The starting design is an antibody Fv directed at the sulfur carrier protein ThiS from Corynebacterium.

Target sequence: MKYTLNGEPRTAAGSVTVADVLEEHTGDAAPKGVAVAVNGEVVPASDWSRVIAEGDGLDILIAVQGG

Starting design: VH: EVQLVESGGGLVQPGGSLRLSCAASGFTSFAYYMNWVRQAPGKGLEWVGEIAGEFAGGTTHYAESVKGRFTISRDDSKNSLYLQMNSLKTEDTAVYYCARGSFYFPSPGHFTYTFDPWGQGTTVTVSS VL: DIVMTQTPLSLSVTPGQPASISCKSSQSLLSSKGYTGLNWVLQKPGQSPQRLIYEVSNRHSGVPDRFSGSGSGTDFTLKISRVEAEDVGVYYCMQVLEFPTFGQGTKLEIK

Predicted structure:
Amino acid sequence: MKYTLNGEPRTAAGSVTVADVLEEHTGDAAPKGVAVAVNGEVVPASDWSRVIAEGDGLDILIAVQGG
Amino acid sequence: EVQLVESGGGLVQPGGSLRLSCAASGFTSFAYYMNWVRQAPGKGLEWVGEIAGEFAGGTTHYAESVKGRFTISRDDSKNSLYLQMNSLKTEDTAVYYCARGSFYFPSPGHFTYTFDPWGQGTTVTVSS
Amino acid sequence: DIVMTQTPLSLSVTPGQPASISCKSSQSLLSSKGYTGLNWVLQKPGQSPQRLIYEVSNRHSGVPDRFSGSGSGTDFTLKISRVEAEDVGVYYCMQVLEFPTFGQGTKLEIK
């Protein structure tokens, strides 16, 4: 199954959720200071159990500033 | 591909105002931190300010040297970033660049952040 | 604000010889989120800044492998194993742990 993460191609061996992708890349399935969009639409943290479909575009924004 | 193009630079007197634009293409800017960086003639790079992606609240932050005088905004329908510069000083003379704050995920359990890409710049001259 | 200090500020190198640029930060650049917020940027003569190295040691696409970055905490180094004419320009270290700040720049020239 193929998707993009912040414009970079990714492949998953099976079914993955938004939370799975977050855990793989941030170390936490429910990280704080993170915003997620799928195909340009915001996915709130309550919906991070959502399964990623073939060809989905994920965008993750992580708070990295002191402000 | 992914590009940033600045415009709106020009000659302005001290105390004047100018609005710079940064047109983004090849990506949706609302998902990224967007930044302004400037470079005075013969000098190094100086960060001016940032705006967070709109879906993360669109919060702005500024360098002390411009706080209260400069305002960053965005228009997601035009995929564009703006820098409104008021009360301009001769010290604000510089080439102004926009830059995208990009997150990379190089390995499991790891992410990082950098500026990529940079625009080509637009020149602001503040002089009597 | 995190102060970034580069040494040297100017470097004149015979083609084919190595070059080394030091960058020191006023505090550790290791984020509580596990990344080290140190990047290197190159500005070639007459051009806008361009990406070079992200997170201490990772070359951006298209950057030759003669460029290498290293360091941790507060002390970082950019090395060019064999300087070529196309490497001339000003090299900046940049921290992205907080609101970004840059080193003063190191101008690399060929002698």

Numbering is sequential along each chain. The heavy-chain CDR-H3 loop supplies most of the interface, laying F103, F105, F111 and Y113 over a hydrophobic patch around target I62 and V64. Heavy-chain Y33 and F55 extend this coverage, and light-chain F99 rests against target Q65.

All structures and binding changes here are computed, and none has been measured. Each round mutates the best design so far, called the template, and is compared with it.

## Round 1: light-chain H60F

Should the binder carry light-chain H60F, its affinity is predicted to fall. This CDR-L2 histidine has no steady target contact, and the variant cannot be placed with confidence, so the contacts do not explain the loss.

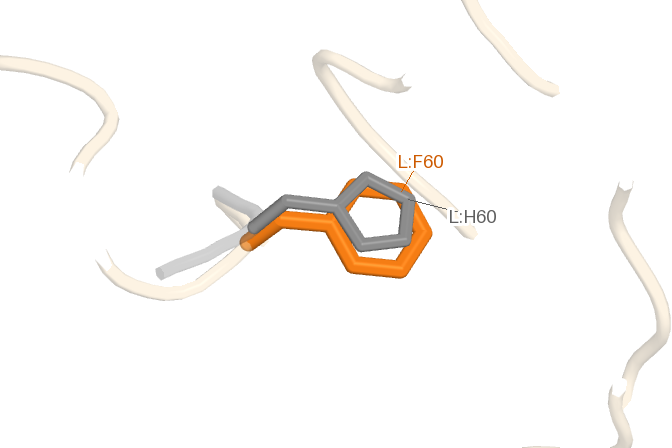
Light-chain H60F on the template's pose, with the old side chain gray, the new one orange and no target residue (blue in close-ups) near enough to draw. These views use one predicted model apiece and draw its polar contacts as dashes; the text goes by what most predictions agree on, which may be fewer bonds.

## Round 2: heavy-chain Y33L and Y104G

The complex bearing heavy-chain Y33L and Y104G is predicted to be looser than the template's. Y33 in CDR-H1 lies against target V64, while Y104 only grazes target E8. The variant has no reliable pose. Lost aromatic surface is a plausible cause, though neither mutation can be singled out.

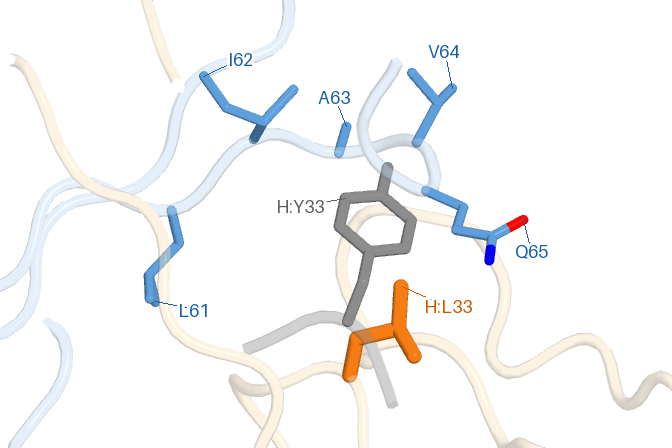
Heavy-chain Y33L beside target L61 through Q65.

## Round 3: heavy-chain F103L, light-chain V96I

With heavy-chain F103L and light-chain V96I applied, predicted binding is roughly maintained. F103 covers target L61, I62 and V64, whereas the smaller leucine keeps only I62. Light-chain position 96 has no steady contact either way. The pair is tolerated but not carried forward.

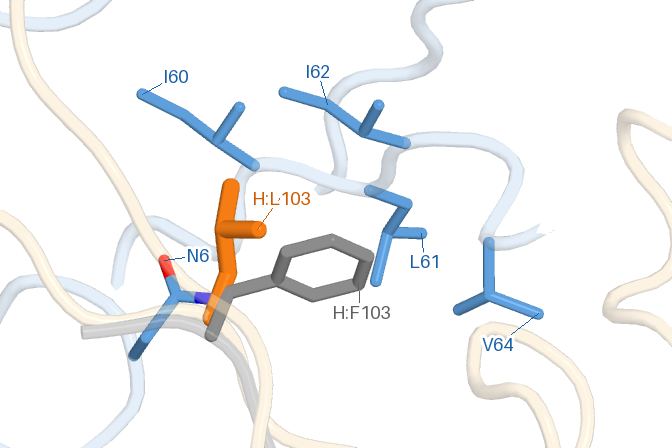
Heavy-chain F103L among target N6, I60, L61, I62 and V64.

## Round 4: heavy-chain Y32W and F111S

In the event of heavy-chain Y32W and F111S, affinity is expected to decrease. Y32 brushes target D59 and L61, and F111 rests on target I62. The variant's placement is uncertain. Small, polar serine may cover I62 poorly, or tryptophan may be too bulky.

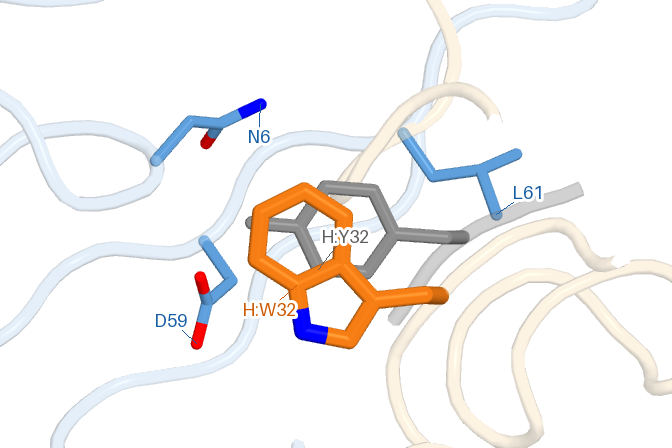
Heavy-chain Y32W on the template's pose, near target N6, D59 and L61.

## Round 5: heavy-chain A52R and F111Y

Should the binder carry heavy-chain A52R and F111Y, its affinity is predicted to rise. A52 in CDR-H2 has no steady contact, but the longer arginine just reaches the target's tail, V64 through G67. Y111 preserves the aromatic contact with target I62, while heavy-chain Y113 leaves target V64. Either mutation could supply the gain, and both enter the template.

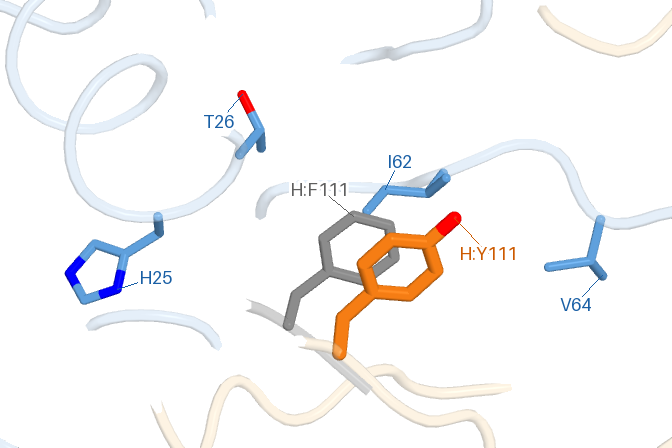
Heavy-chain F111Y with target H25, T26, I62 and V64.

## Round 6: heavy-chain Y32G

The complex bearing heavy-chain Y32G is modelled as far looser. In the new template, Y32 hydrogen-bonds to target D59 and lies against both D59 and L61. Glycine offers neither ring nor hydroxyl, which may be why no convincing pose emerges.

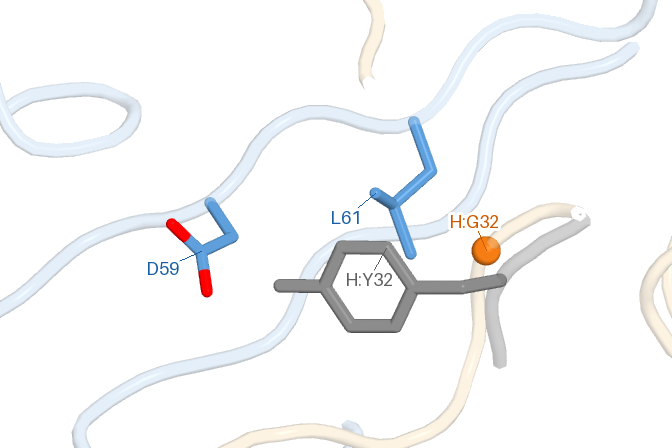
Heavy-chain Y32G on the template's pose, beside target D59 and L61.

## Round 7: heavy-chain F103L

With heavy-chain F103L applied alone, predicted binding is reduced. Leucine keeps target L61 and I62, exchanges V64 for I60 and adds a backbone hydrogen bond to N6. The pose shifts, and heavy-chain Y33 loses its packing and hydrogen bond at target V64. New contacts, including heavy-chain A56 on target V64, apparently fail to compensate. Unlike in round 3, the template includes heavy-chain R52 and Y111, and light-chain V96I is absent, so context seems to matter.

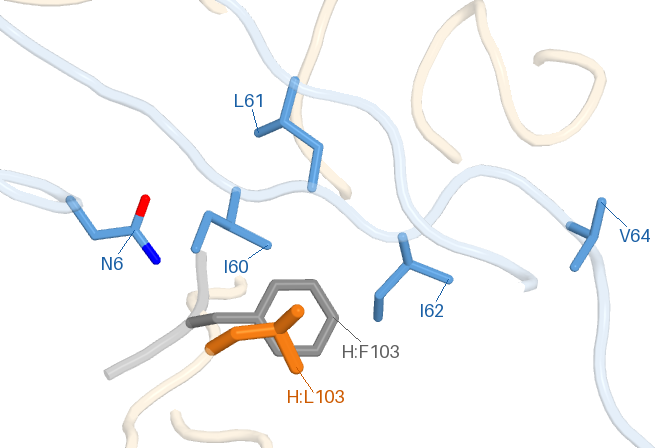
Heavy-chain F103L with target N6, I60, L61, I62 and V64.

## Round 8: light-chain F99L

In the event of light-chain F99L, affinity is expected to decrease sharply. F99 in CDR-L3 now lies against target G66, and their backbones share a hydrogen bond. The leucine variant cannot be placed reliably. A flat ring probably suits the target's glycine tail better than a branched side chain does.

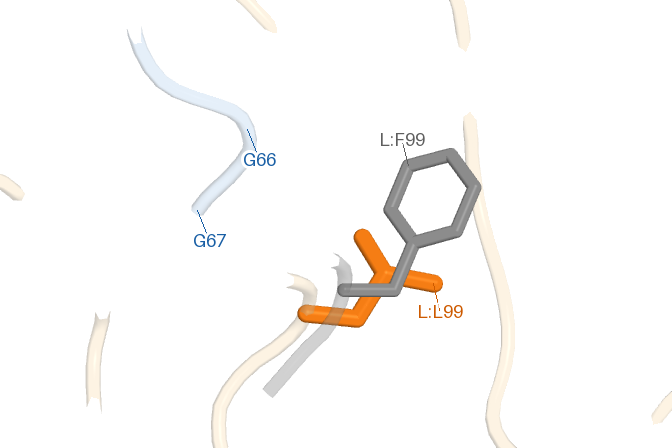
Light-chain F99L beside target G66 and G67.

## Round 9: heavy-chain Y111L, light-chain V96I

Should the binder carry heavy-chain Y111L and light-chain V96I, its affinity is predicted to fall steeply. Y111 sits on target I62, while V96 only skims target G67. No dependable pose results. The missing ring is the likelier cause, but the pairing leaves this unproven.

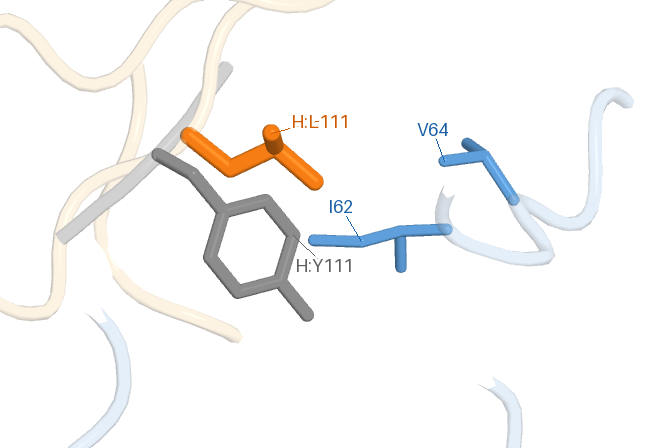
Heavy-chain Y111L beside target I62 and V64.

## Round 10: heavy-chain Y33F, light-chain E98T

The complex bearing heavy-chain Y33F and light-chain E98T is predicted to be looser. Lacking a hydroxyl, F33 loses the hydrogen bond to the target V64 backbone and moves from V64 to Q65. T98 gives up a faint touch on target G66 and G67. Heavy-chain F55 also leaves target G33 and V34, and heavy-chain F103 leaves target L61. The hydroxyl may help align the interface, although its effect is not isolated.

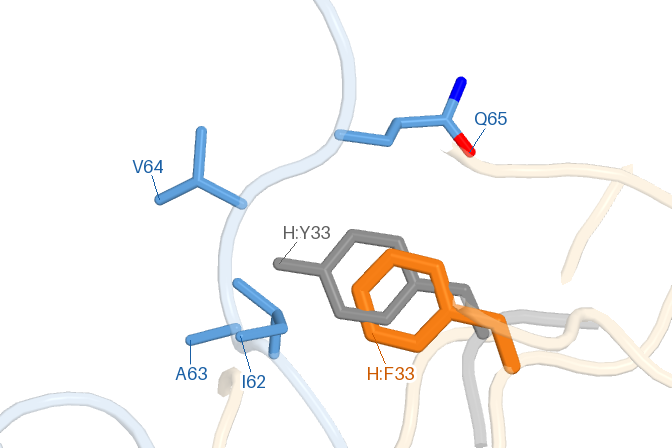
Heavy-chain Y33F alongside target I62 through Q65.

## Round 11: heavy-chain G109N and Y111A

With heavy-chain G109N and Y111A applied, predicted binding is greatly reduced. G109 shares a backbone hydrogen bond with target H25, and Y111 covers target I62. The variant's pose is unresolved. Asparagine may strain a loop shape that glycine allows, and alanine may leave I62 exposed.

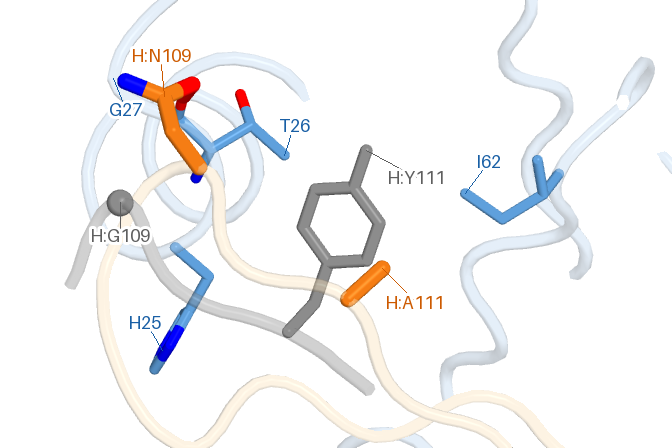
Heavy-chain G109N and Y111A with target H25, T26, G27 and I62.

## Round 12: heavy-chain Y32F

In the event of heavy-chain Y32F, affinity is expected to decrease greatly. Phenylalanine retains a ring that could meet target L61, but its side chain cannot hydrogen-bond to target D59, and no reliable pose is found. Since only the hydroxyl is removed, that bond appears important.

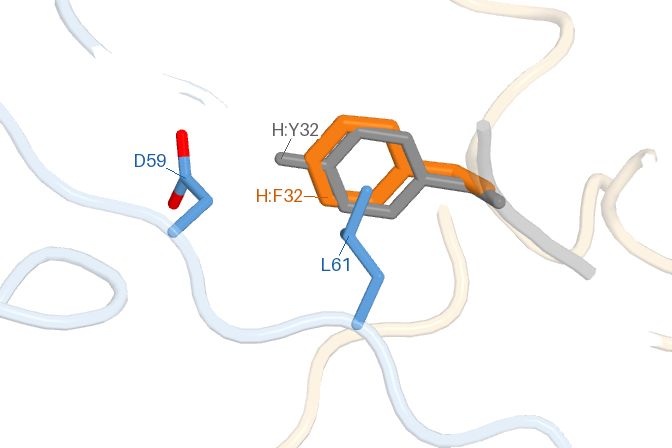
Heavy-chain Y32F beside target D59 and L61.

## Round 13: heavy-chain Y32N

Should the binder carry heavy-chain Y32N, its affinity is predicted to fall sharply. The variant's placement is again uncertain. Asparagine can donate a hydrogen bond, but it is probably too short to reach target D59 and cover L61 as tyrosine does.

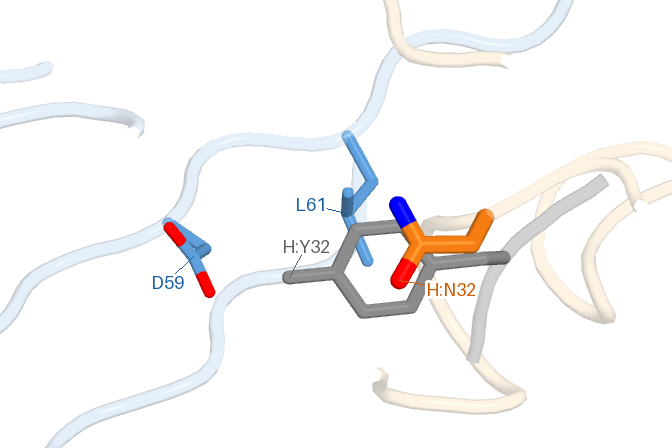
Heavy-chain Y32N on the template's pose, near target D59 and L61.

## Round 14: heavy-chain S102M, light-chain F99Y

The complex bearing heavy-chain S102M and light-chain F99Y is predicted to be tighter. S102 has no steady contact, whereas the longer methionine settles against target N6 and D59. Y99 stays aromatic but trades the packing and backbone bond at target G66 for a light touch on G67. Heavy-chain Y33 gains a hydrogen bond to the target I62 backbone. The added packing may explain the gain, though credit cannot be divided. Both mutations join the template.

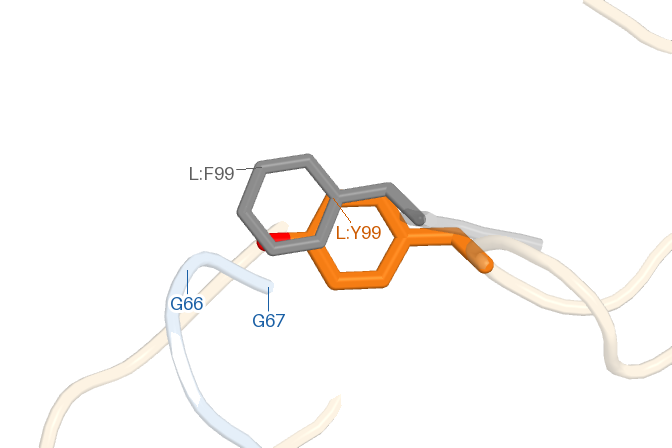
Light-chain F99Y beside target G66 and G67.

## Round 15: light-chain H60F

With light-chain H60F applied to this template, predicted binding is enhanced. Histidine and phenylalanine both merely graze target E8, but neighbouring light-chain S61 now hydrogen-bonds to E8 and rests on target P9. The benefit seems indirect and, given the loss in round 1, dependent on the intervening mutations. H60F is kept.

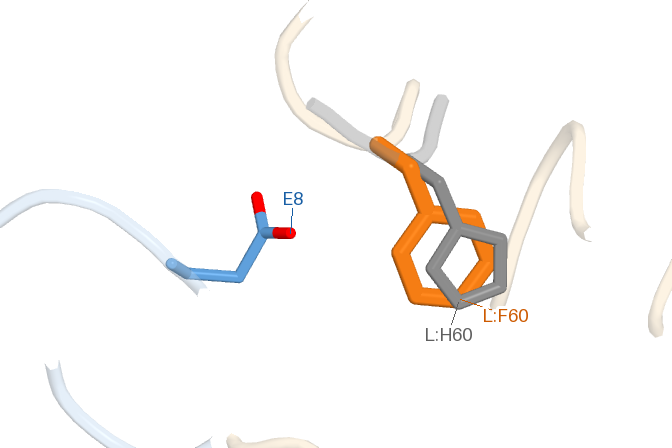
Light-chain H60F near target E8.

## The overall best

The round 15 design is the best of the series and is predicted to bind far more tightly than the start. It carries heavy-chain A52R, S102M and F111Y with light-chain H60F and F99Y, and its interface is modelled with moderate confidence.

Final design: VH: EVQLVESGGGLVQPGGSLRLSCAASGFTSFAYYMNWVRQAPGKGLEWVGEIRGEFAGGTTHYAESVKGRFTISRDDSKNSLYLQMNSLKTEDTAVYYCARGMFYFPSPGHYTYTFDPWGQGTTVTVSS VL: DIVMTQTPLSLSVTPGQPASISCKSSQSLLSSKGYTGLNWVLQKPGQSPQRLIYEVSNRFSGVPDRFSGSGSGTDFTLKISRVEAEDVGVYYCMQVLEYPTFGQGTKLEIK

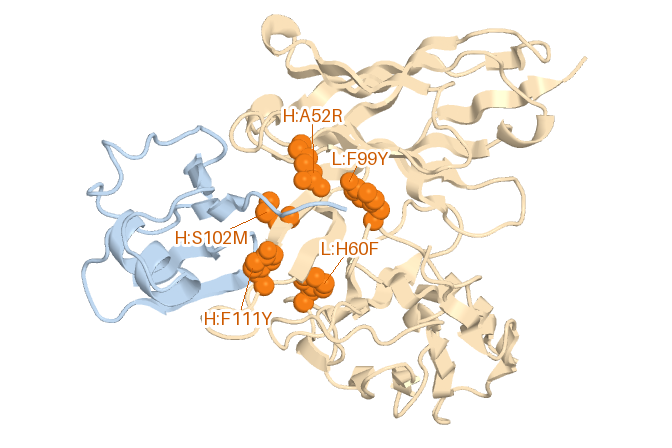
The final complex, with the target pale blue, the binder pale orange and side chains that differ from the start as orange spheres.

## What ThiS wants from a binder

The predictions favor aromatic coverage of the target's hydrophobic stretch from I60 to V64, supplied by heavy-chain F55, F103, F105 and Y111. The clearest preference is for tyrosine at heavy-chain 32, with its ring on target L61 and its hydroxyl toward D59. Tyrosine also appears preferable at heavy-chain 33, where it bonds to the target backbone.

Around this core, the favored design has long side chains at heavy-chain R52, which bonds to the backbone of the target's tail, and M102, which meets target N6 and D59, though neither is tested alone. It keeps heavy-chain G109 against target H25 and a ring at light-chain 99 beside the terminal glycines. Light-chain R51 and S61 engage target E8, with light-chain F60 helping only in the later context.

The predictions argue against replacing heavy-chain Y32, removing the CDR-H1 tyrosine hydroxyls, or exchanging interface rings for leucine or smaller residues.